Client: My target is a prion-inhibition and propagation HeLo domain-containing protein from Penicillium, with this sequence: MNSPEDAQDLELCFNKAHKDFTATLKSLIHTLQREGFTMENCWGVCDQLDLLDSLLGDMDELGPEMVLGVPQQPIFRGLPRSYFLDYKFQFDCLCIQTGLDDVRGILAECFYDDCAELACIGLESLLARFQF

The starting design is a 70-residue minibinder: SMSSEELKRALDNKVAARAAGKALKAAKKAQDLEAIKSLQKHVDKIKPEDSEELKEEVEKLKEEIERLLQ

Here is the predicted structure of the unmutated complex.
């Protein structure tokens, strides 16, 4: 078992990924609300979706690791350690991943304003779903 | 017309049902009965009032889960 500083570093990494995910998601929502989905912004929008996937993957990997590193700590981010070790955390991550895939599908099939509005609403529902 | 809030709820329910289908397939393959029990709780929370197609899909998931837990 590594030092207490290593366990603290894992939680800090999780918290950073969570903060970056939330900020990126809000920025993407703002972009789609203001600009829609256009030929000029499509690469940037795709880059933000890719970043969201990467950050979600980081949180999915780090969640169990951060709690296993501190066996005496019962609460993480306001949730019991069992949340991160049980199937519930995995299911919440899968729901978010599934929602991001749906947004990709919406945007890939249509480049019109209706598509951007629907995608934006989908992203807003993901932001509201965040339990962790 | 459908409000933004109603559309958010409809999309959230659709996402939850699709995620549950993926999770059930994985839990069946792994023969992970505890995961299937946990999944039952999540599926019971899905309220697909906006779509008959989604209602049918959710009912199929519930029936499959109950069969697996017998």
């Amino acid at each position: 078992m590594n030092s207490p500083e290593d366990a603290q570093d894992l939680e800090l990494c999780f918290n950073k990924a969570h903060k970056d995910f939330t900020a990126t998601l809000k920025s993407l929502i703002h972009t789609l609300q203001r600009e829609g989905f256009t030929m000029e912004n499509c690469w940037g929008v795709c880059d933000q979706l890719d970043l969201l996937d990467s950050l979600l993957g980081d949180m999915d990997e780090l969640g169990p690791e951060m709690v296993l590193g501190v066996p005496q700590q019962p609460i993480f981010r306001g949730l019991p350690r069992s949340y991160f070790l049980d199937y519930k955390f995995q299911f919440d991550c899968l729901c978010i991943q599934t929602g991001l895939d749906d947004v990709r599908g919406i945007l890939a099939e249509c480049f019109y304003d209706d598509c951007a509005e629907l995608a934006c609403i989908g992203l807003e529902s993901l932001l509201a779903r965040f339990q962790f | 017309s459908m409000s933004s809030e109603e559309l958010k709820r409809a999309l959230d329910n659709k996402v939850a049902a699709r995620a549950a289908g993926k999770a059930l397939k994985a839990a069946k393959k792994a023969q992970d009965l505890e995961a299937i029990k946990s999944l039952q709780k999540h599926v019971d929370k899905i309220k697909p009032e906006d779509s008959e197609e989604l209602k049918e899909e959710v009912e199929k998931l519930k029936e499959e889960i109950e069969r697996l837990l017998q």

How does it sit on the target?

Consultant: Two of its helices lie against a helical face. On the binder's first helix, L7 and L11 meet target L118 and I121, while V15, A19 and K22 follow the target surface from F91 to G99. Binder K8, D12 and R18 form salt bridges with target E124, R129 and D102, respectively. On the second helix, A35, S38, L39 and H42 cover target Y87, K88 and F91. All the structures and binding effects here are computed rather than measured, so they may be mistaken.

Client: With that as the working design, what does L11K do?

Consultant: It is predicted to bind worse. Binder L11 rests against target L118 and I121, and the lysine candidate has no reliable pose. A charge is probably unwelcome among those nonpolar side chains.

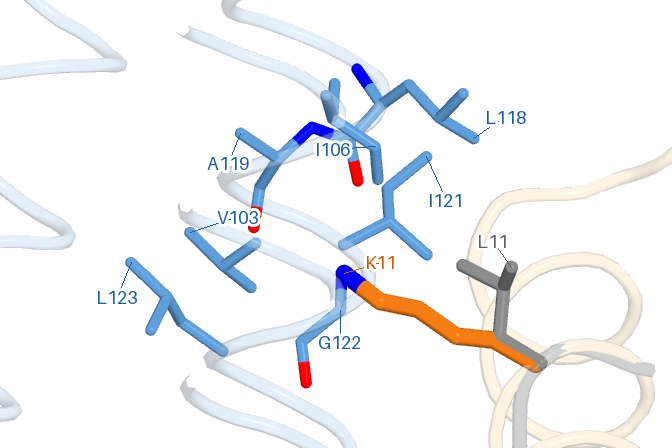
L11K is overlaid on the earlier pose near target L118 and I121, with the old side chain gray, the new one orange and target residues blue. Each close-up shows one of several predicted models, with close polar atoms joined by dashes; the discussion ignores those that don't recur across predictions.

Client: What about L7A/A19L?

Consultant: This pair is also predicted to bind worse, and its placement is uncertain. Shortening L7 may sacrifice contact with target L118 and I121, while enlarging A19 may crowd target F91, L94 and C95. Either could be responsible.

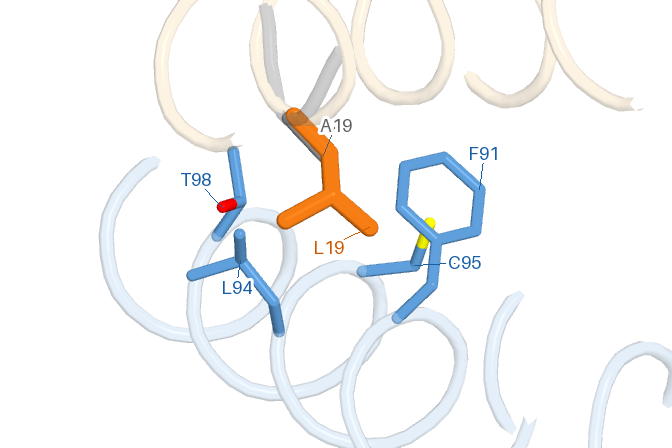
A19L is overlaid on the earlier pose beside target F91, L94 and C95.

Client: And K8E?

Consultant: Worse binding is predicted. Binder K8 touches target I121 and pairs with E124. No dependable pose emerges for the candidate, but glutamate would presumably turn that attraction into repulsion.

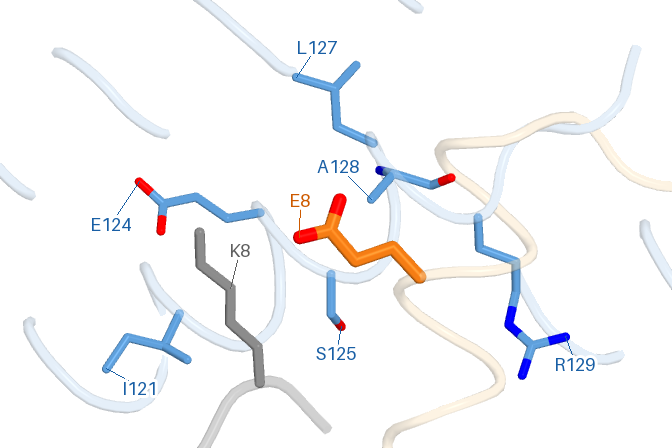
K8E is superimposed on the earlier pose near target I121 and E124.

Client: How does L7F/S38E fare?

Consultant: It is predicted to bind worse. The edits add bulk beside target L118 and I121, and a longer, charged side chain where serine meets target Y87. Without a trustworthy pose, the contacts cannot say which matters.

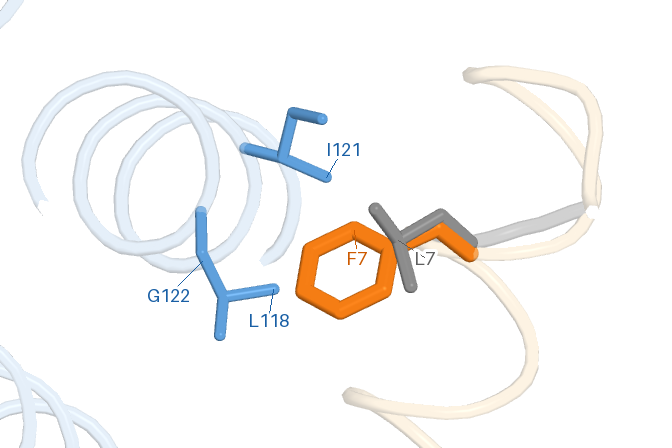
L7F is overlaid on the earlier pose by target L118 and I121.

Client: What happens with R18Q?

Consultant: This candidate is predicted to bind better and becomes the working design. Glutamine keeps the contact with target T98 but gives up the salt bridge to D102, and binder A19 loses touch with target F91. Those losses don't explain the gain, though a shorter, neutral side chain may simply suit the spot.

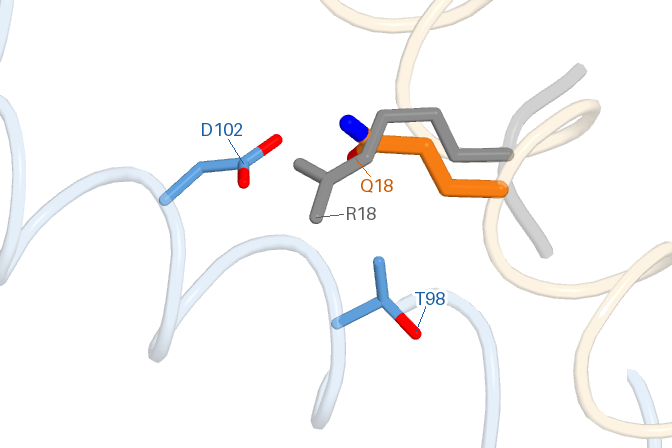
R18Q is shown with target T98 and D102.

Client: What does K22Y do on that background?

Consultant: It is predicted to bind far worse. In the working design, K22 lies along target L94, hydrogen-bonds to T98 and forms a salt bridge with D101. The candidate cannot be placed reliably; a rigid, neutral ring probably cannot replace lysine's flexible stem and charged tip.

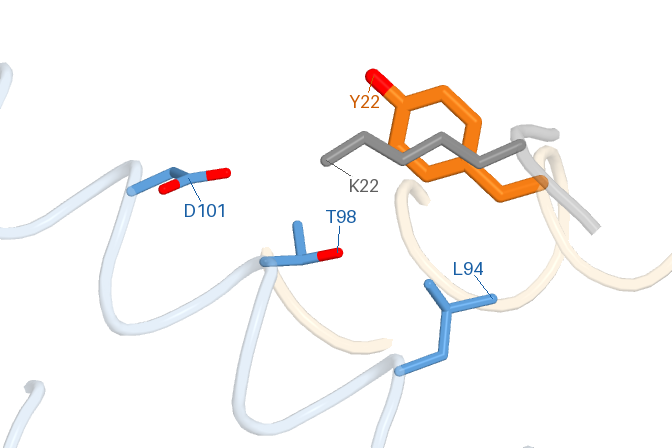
K22Y appears beside target L94, T98 and D101.

Client: How about K14R/H42F?

Consultant: The pair is predicted to bind far better, so both edits join the working design. Binder K14 only grazes target D102, whereas arginine makes a salt bridge with it. Phenylalanine keeps histidine's contacts with target K88 and F91 and adds Y87, plausibly completing an aromatic cluster. Binder A19 also regains target F91, and binder L39 reaches Y87. This candidate alone cannot divide the credit.

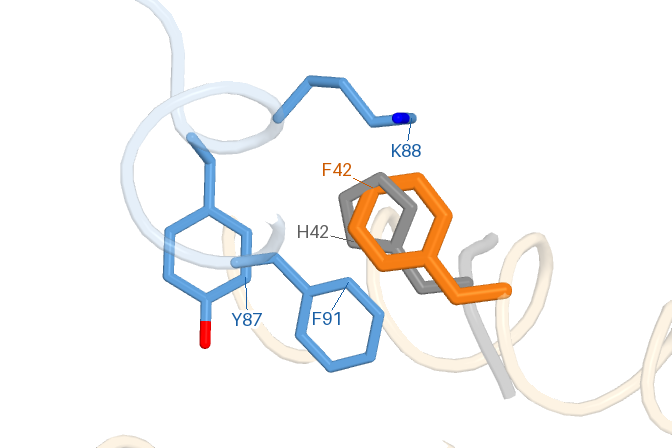
H42F is shown among target Y87, K88 and F91.

Client: And S4P/F42Q?

Consultant: Far worse binding is predicted, with no settled pose. Binder S4 hardly reaches target I121, but proline could disturb the start of its helix. Glutamine removes the ring lying against target Y87, K88 and F91. Both edits may contribute.

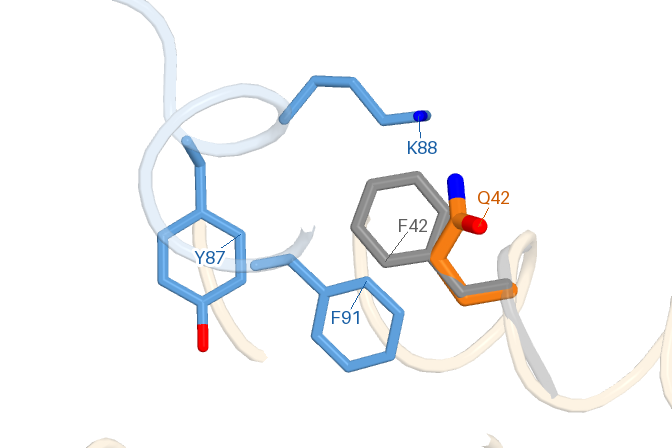
F42Q is overlaid on the earlier pose near target Y87, K88 and F91.

Client: What about F42H by itself?

Consultant: That reversal is predicted to bind far worse. Histidine still meets target K88 and F91 but misses Y87. Binder A19 loses target F91 and binder L39 loses Y87, although binder D32 gains a hydrogen bond to Y87. Because R14 stays, this isolates the value of phenylalanine, whose larger, less polar ring seems to suit the patch.

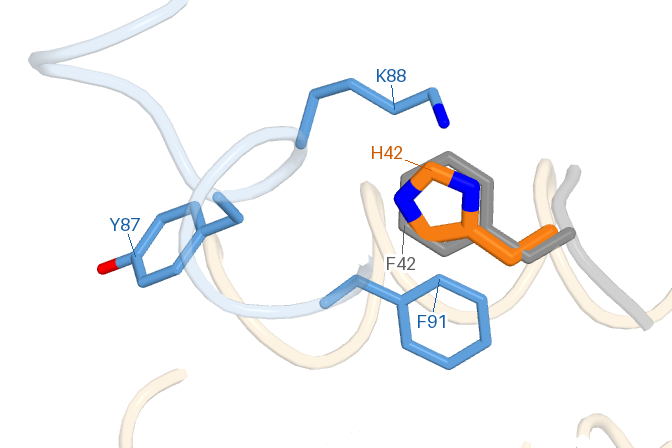
F42H is drawn with target Y87, K88 and F91.

Client: How does L7F/F42D compare?

Consultant: It is predicted to bind far worse. Binder F7 reaches target L118 as well as I121, but D42 retains only F91 of the aromatic patch. Binder K8 also loses its salt bridge and L11 its contact with target I121, while binder D12 gains a hydrogen bond to target S125. Placing a charge against aromatic rings is a likely cost, though the edits aren't separated.

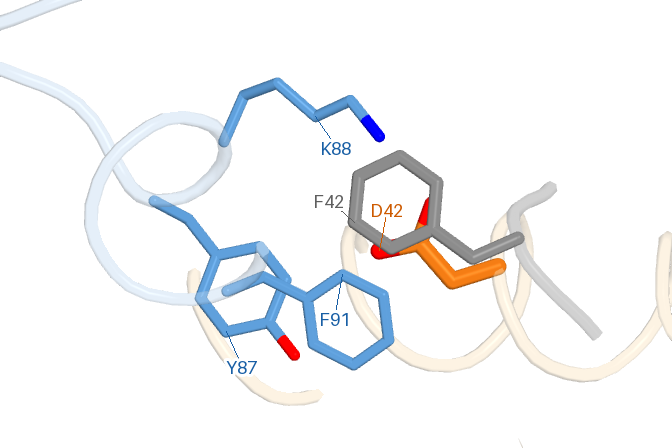
F42D appears with target Y87, K88 and F91.

Client: What comes of R14F/Q18R?

Consultant: The prediction is for far worse binding. Binder R14's salt bridge to target D102 disappears, along with Q18's faint contact with T98, and neither replacement holds a steady contact. Arginine at 18 apparently cannot stand in for arginine at 14 here.

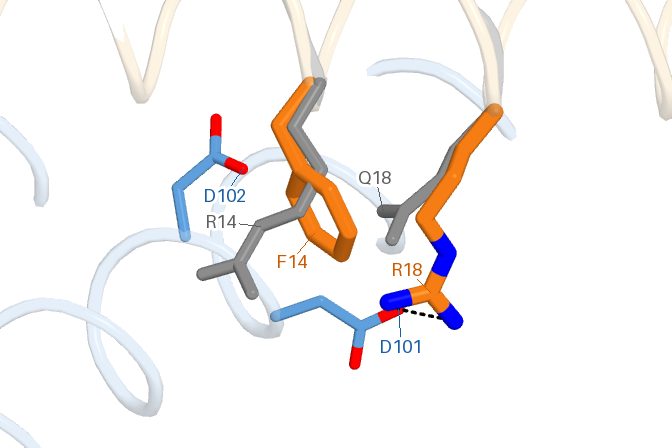
R14F/Q18R is shown near target D101 and D102, with the old binder overlaid on the new pose.

Client: And S4W?

Consultant: It is predicted to bind far worse. Serine only brushes target I121, so lost contacts explain little. Tryptophan may be too bulky there, but the candidate's pose is too uncertain to tell.

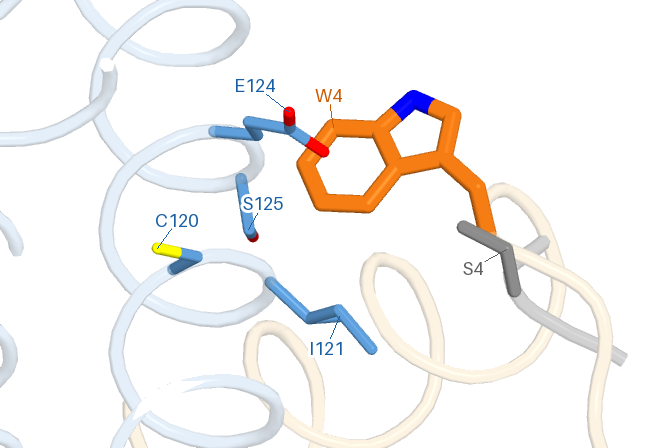
S4W is superimposed on the earlier pose near target I121 and E124.

Client: What does L39W do?

Consultant: Predicted binding is about the same, and the working design keeps leucine. Both side chains lie against target Y87 and F91, suggesting room for a larger nonpolar group but no reward for it.

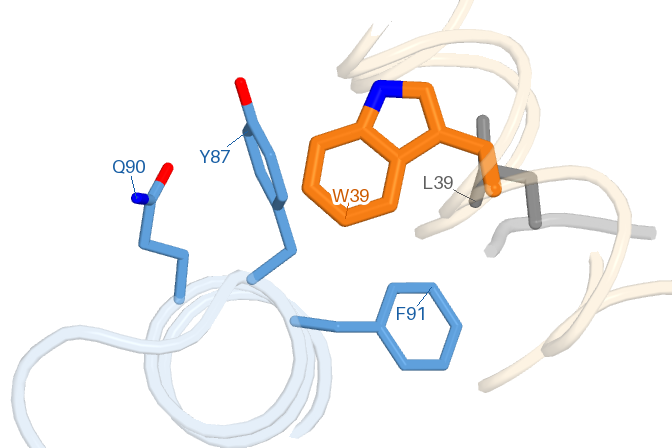
L39W is shown beside target Y87, Q90 and F91.

Client: How about A35Q?

Consultant: This one is predicted to bind far worse. Alanine's methyl group sits against target Y87, and the candidate has no convincing placement. The longer, polar glutamine may keep the second helix from approaching closely.

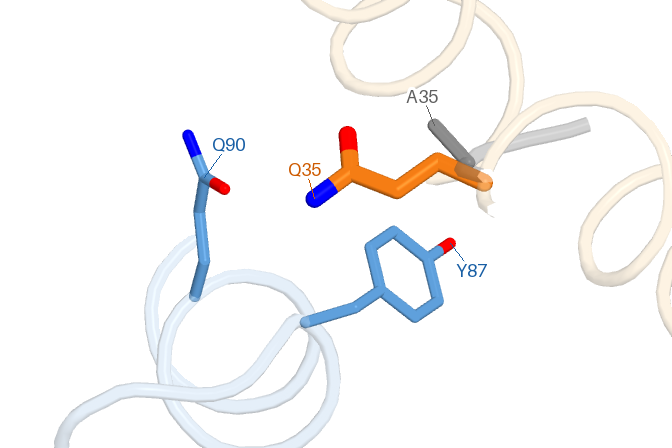
A35Q appears next to target Y87 and Q90.

Client: What happens with R14I?

Consultant: Far worse binding is predicted, without a reliable pose. Isoleucine cannot replace the salt bridge to target D102. This single edit supports a role for the positive charge, although it doesn't tell us how much arginine offers over the original lysine.

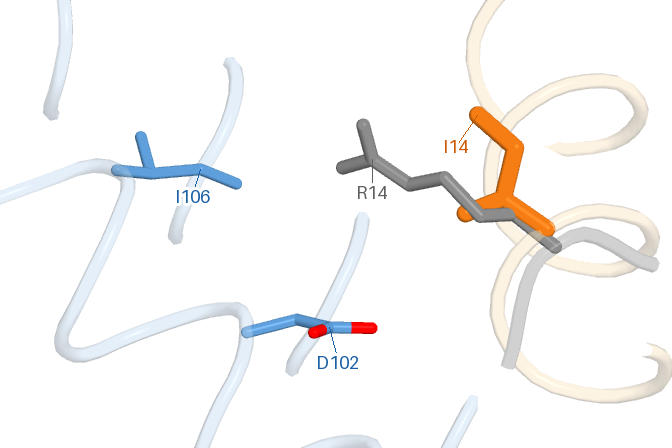
R14I is drawn with target D102 and I106.

Client: And K8H?

Consultant: It is predicted to bind far worse, and its position on the target is unresolved. Histidine is shorter and mostly neutral, so it probably cannot both lie along target I121 and pair with E124 as lysine does. That reading also fits K8E.

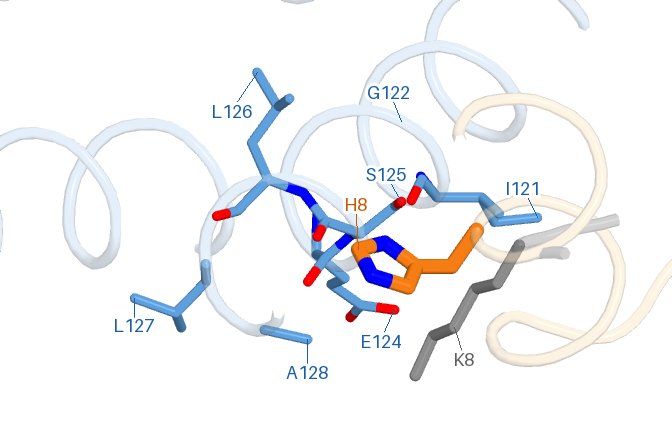
K8H is overlaid on the earlier pose beside target I121 and E124.

Client: How does Q18H/F42L fare?

Consultant: The pair is predicted to bind worse. Histidine makes fuller contact with target T98, and leucine still touches Y87, K88 and F91, so the contacts don't explain the drop. Leucine may fit less well than a flat ring, but histidine could also be the cause.

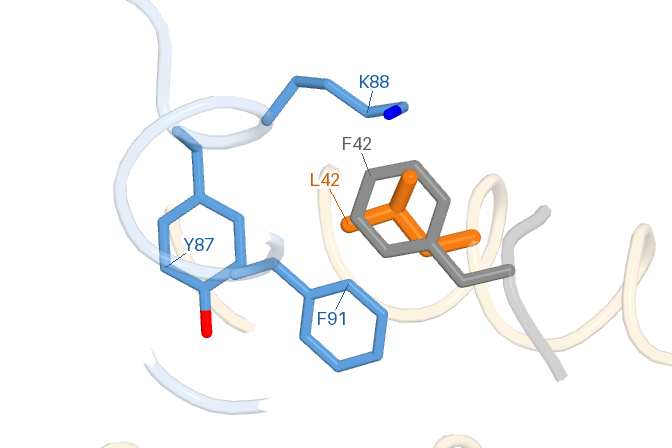
F42L is shown among target Y87, K88 and F91.

Client: What about L11F?

Consultant: It is predicted to bind better and enters the working design. Leucine touches target I121, whereas phenylalanine lies against G99, D102, V103, G122 and L126. The two glycines have no side chains and probably leave a hollow that the ring fills. Elsewhere, binder D32 and E34 gain contacts with target Y87 as binder L39 loses its own.

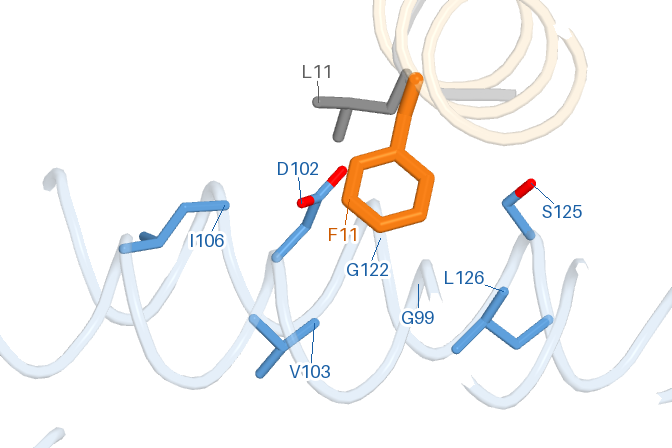
L11F appears with target G99, D102, V103, G122 and L126.

Client: And S38N?

Consultant: Predicted binding is essentially unchanged, so serine stays. Both small polar side chains rest against target Y87, and asparagine finds no new partner.

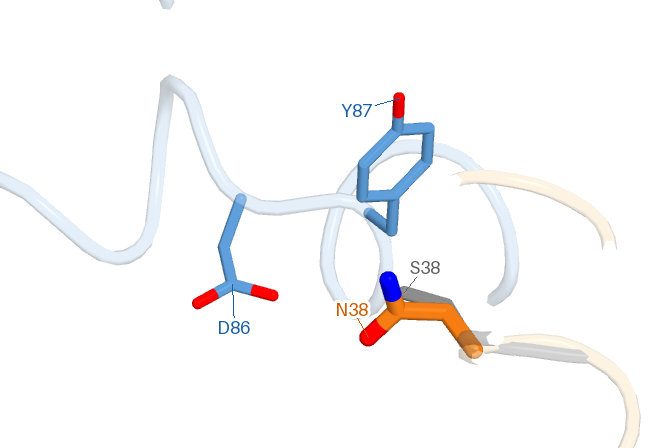
S38N is shown near target D86 and Y87.

Client: Which design comes out best overall?

Consultant: The one carrying L11F/K14R/R18Q/H42F. It is predicted to bind far better than the start, and its interface is modelled with confidence. Its sequence is: SMSSEELKRAFDNRVAAQAAGKALKAAKKAQDLEAIKSLQKFVDKIKPEDSEELKEEVEKLKEEIERLLQ

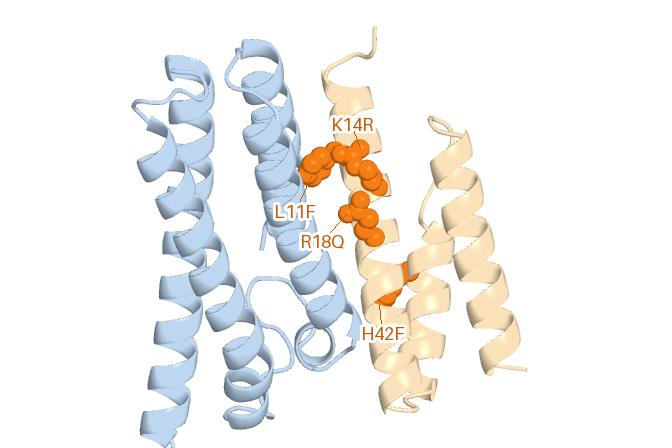
The whole complex shows the target in pale blue and the binder in pale orange, with the L11F/K14R/R18Q/H42F side chains as orange spheres.

Client: So what does this target want from a binder?

Consultant: The predictions favor two aromatic anchors: binder F42 against target Y87, K88 and F91, and binder F11 between target G99 and G122. Around them, they favor long, positive side chains near the target's acids, with binder K8 by E124, R14 by D102, and K22 along L94 and T98 near D101. Positive charge isn't preferred everywhere, since neutral glutamine beats arginine at binder position 18.

Binder V15, A19 and A20 provide compact nonpolar packing in the middle, though none is edited alone. Small residues are favored at binder positions 4 and 35, while 38 tolerates asparagine and 39 tryptophan without gain. The predictions argue against polar or charged replacements for the anchors, against removing the positive charges at 8, 14 and 22, and against extra bulk at 4 or 35.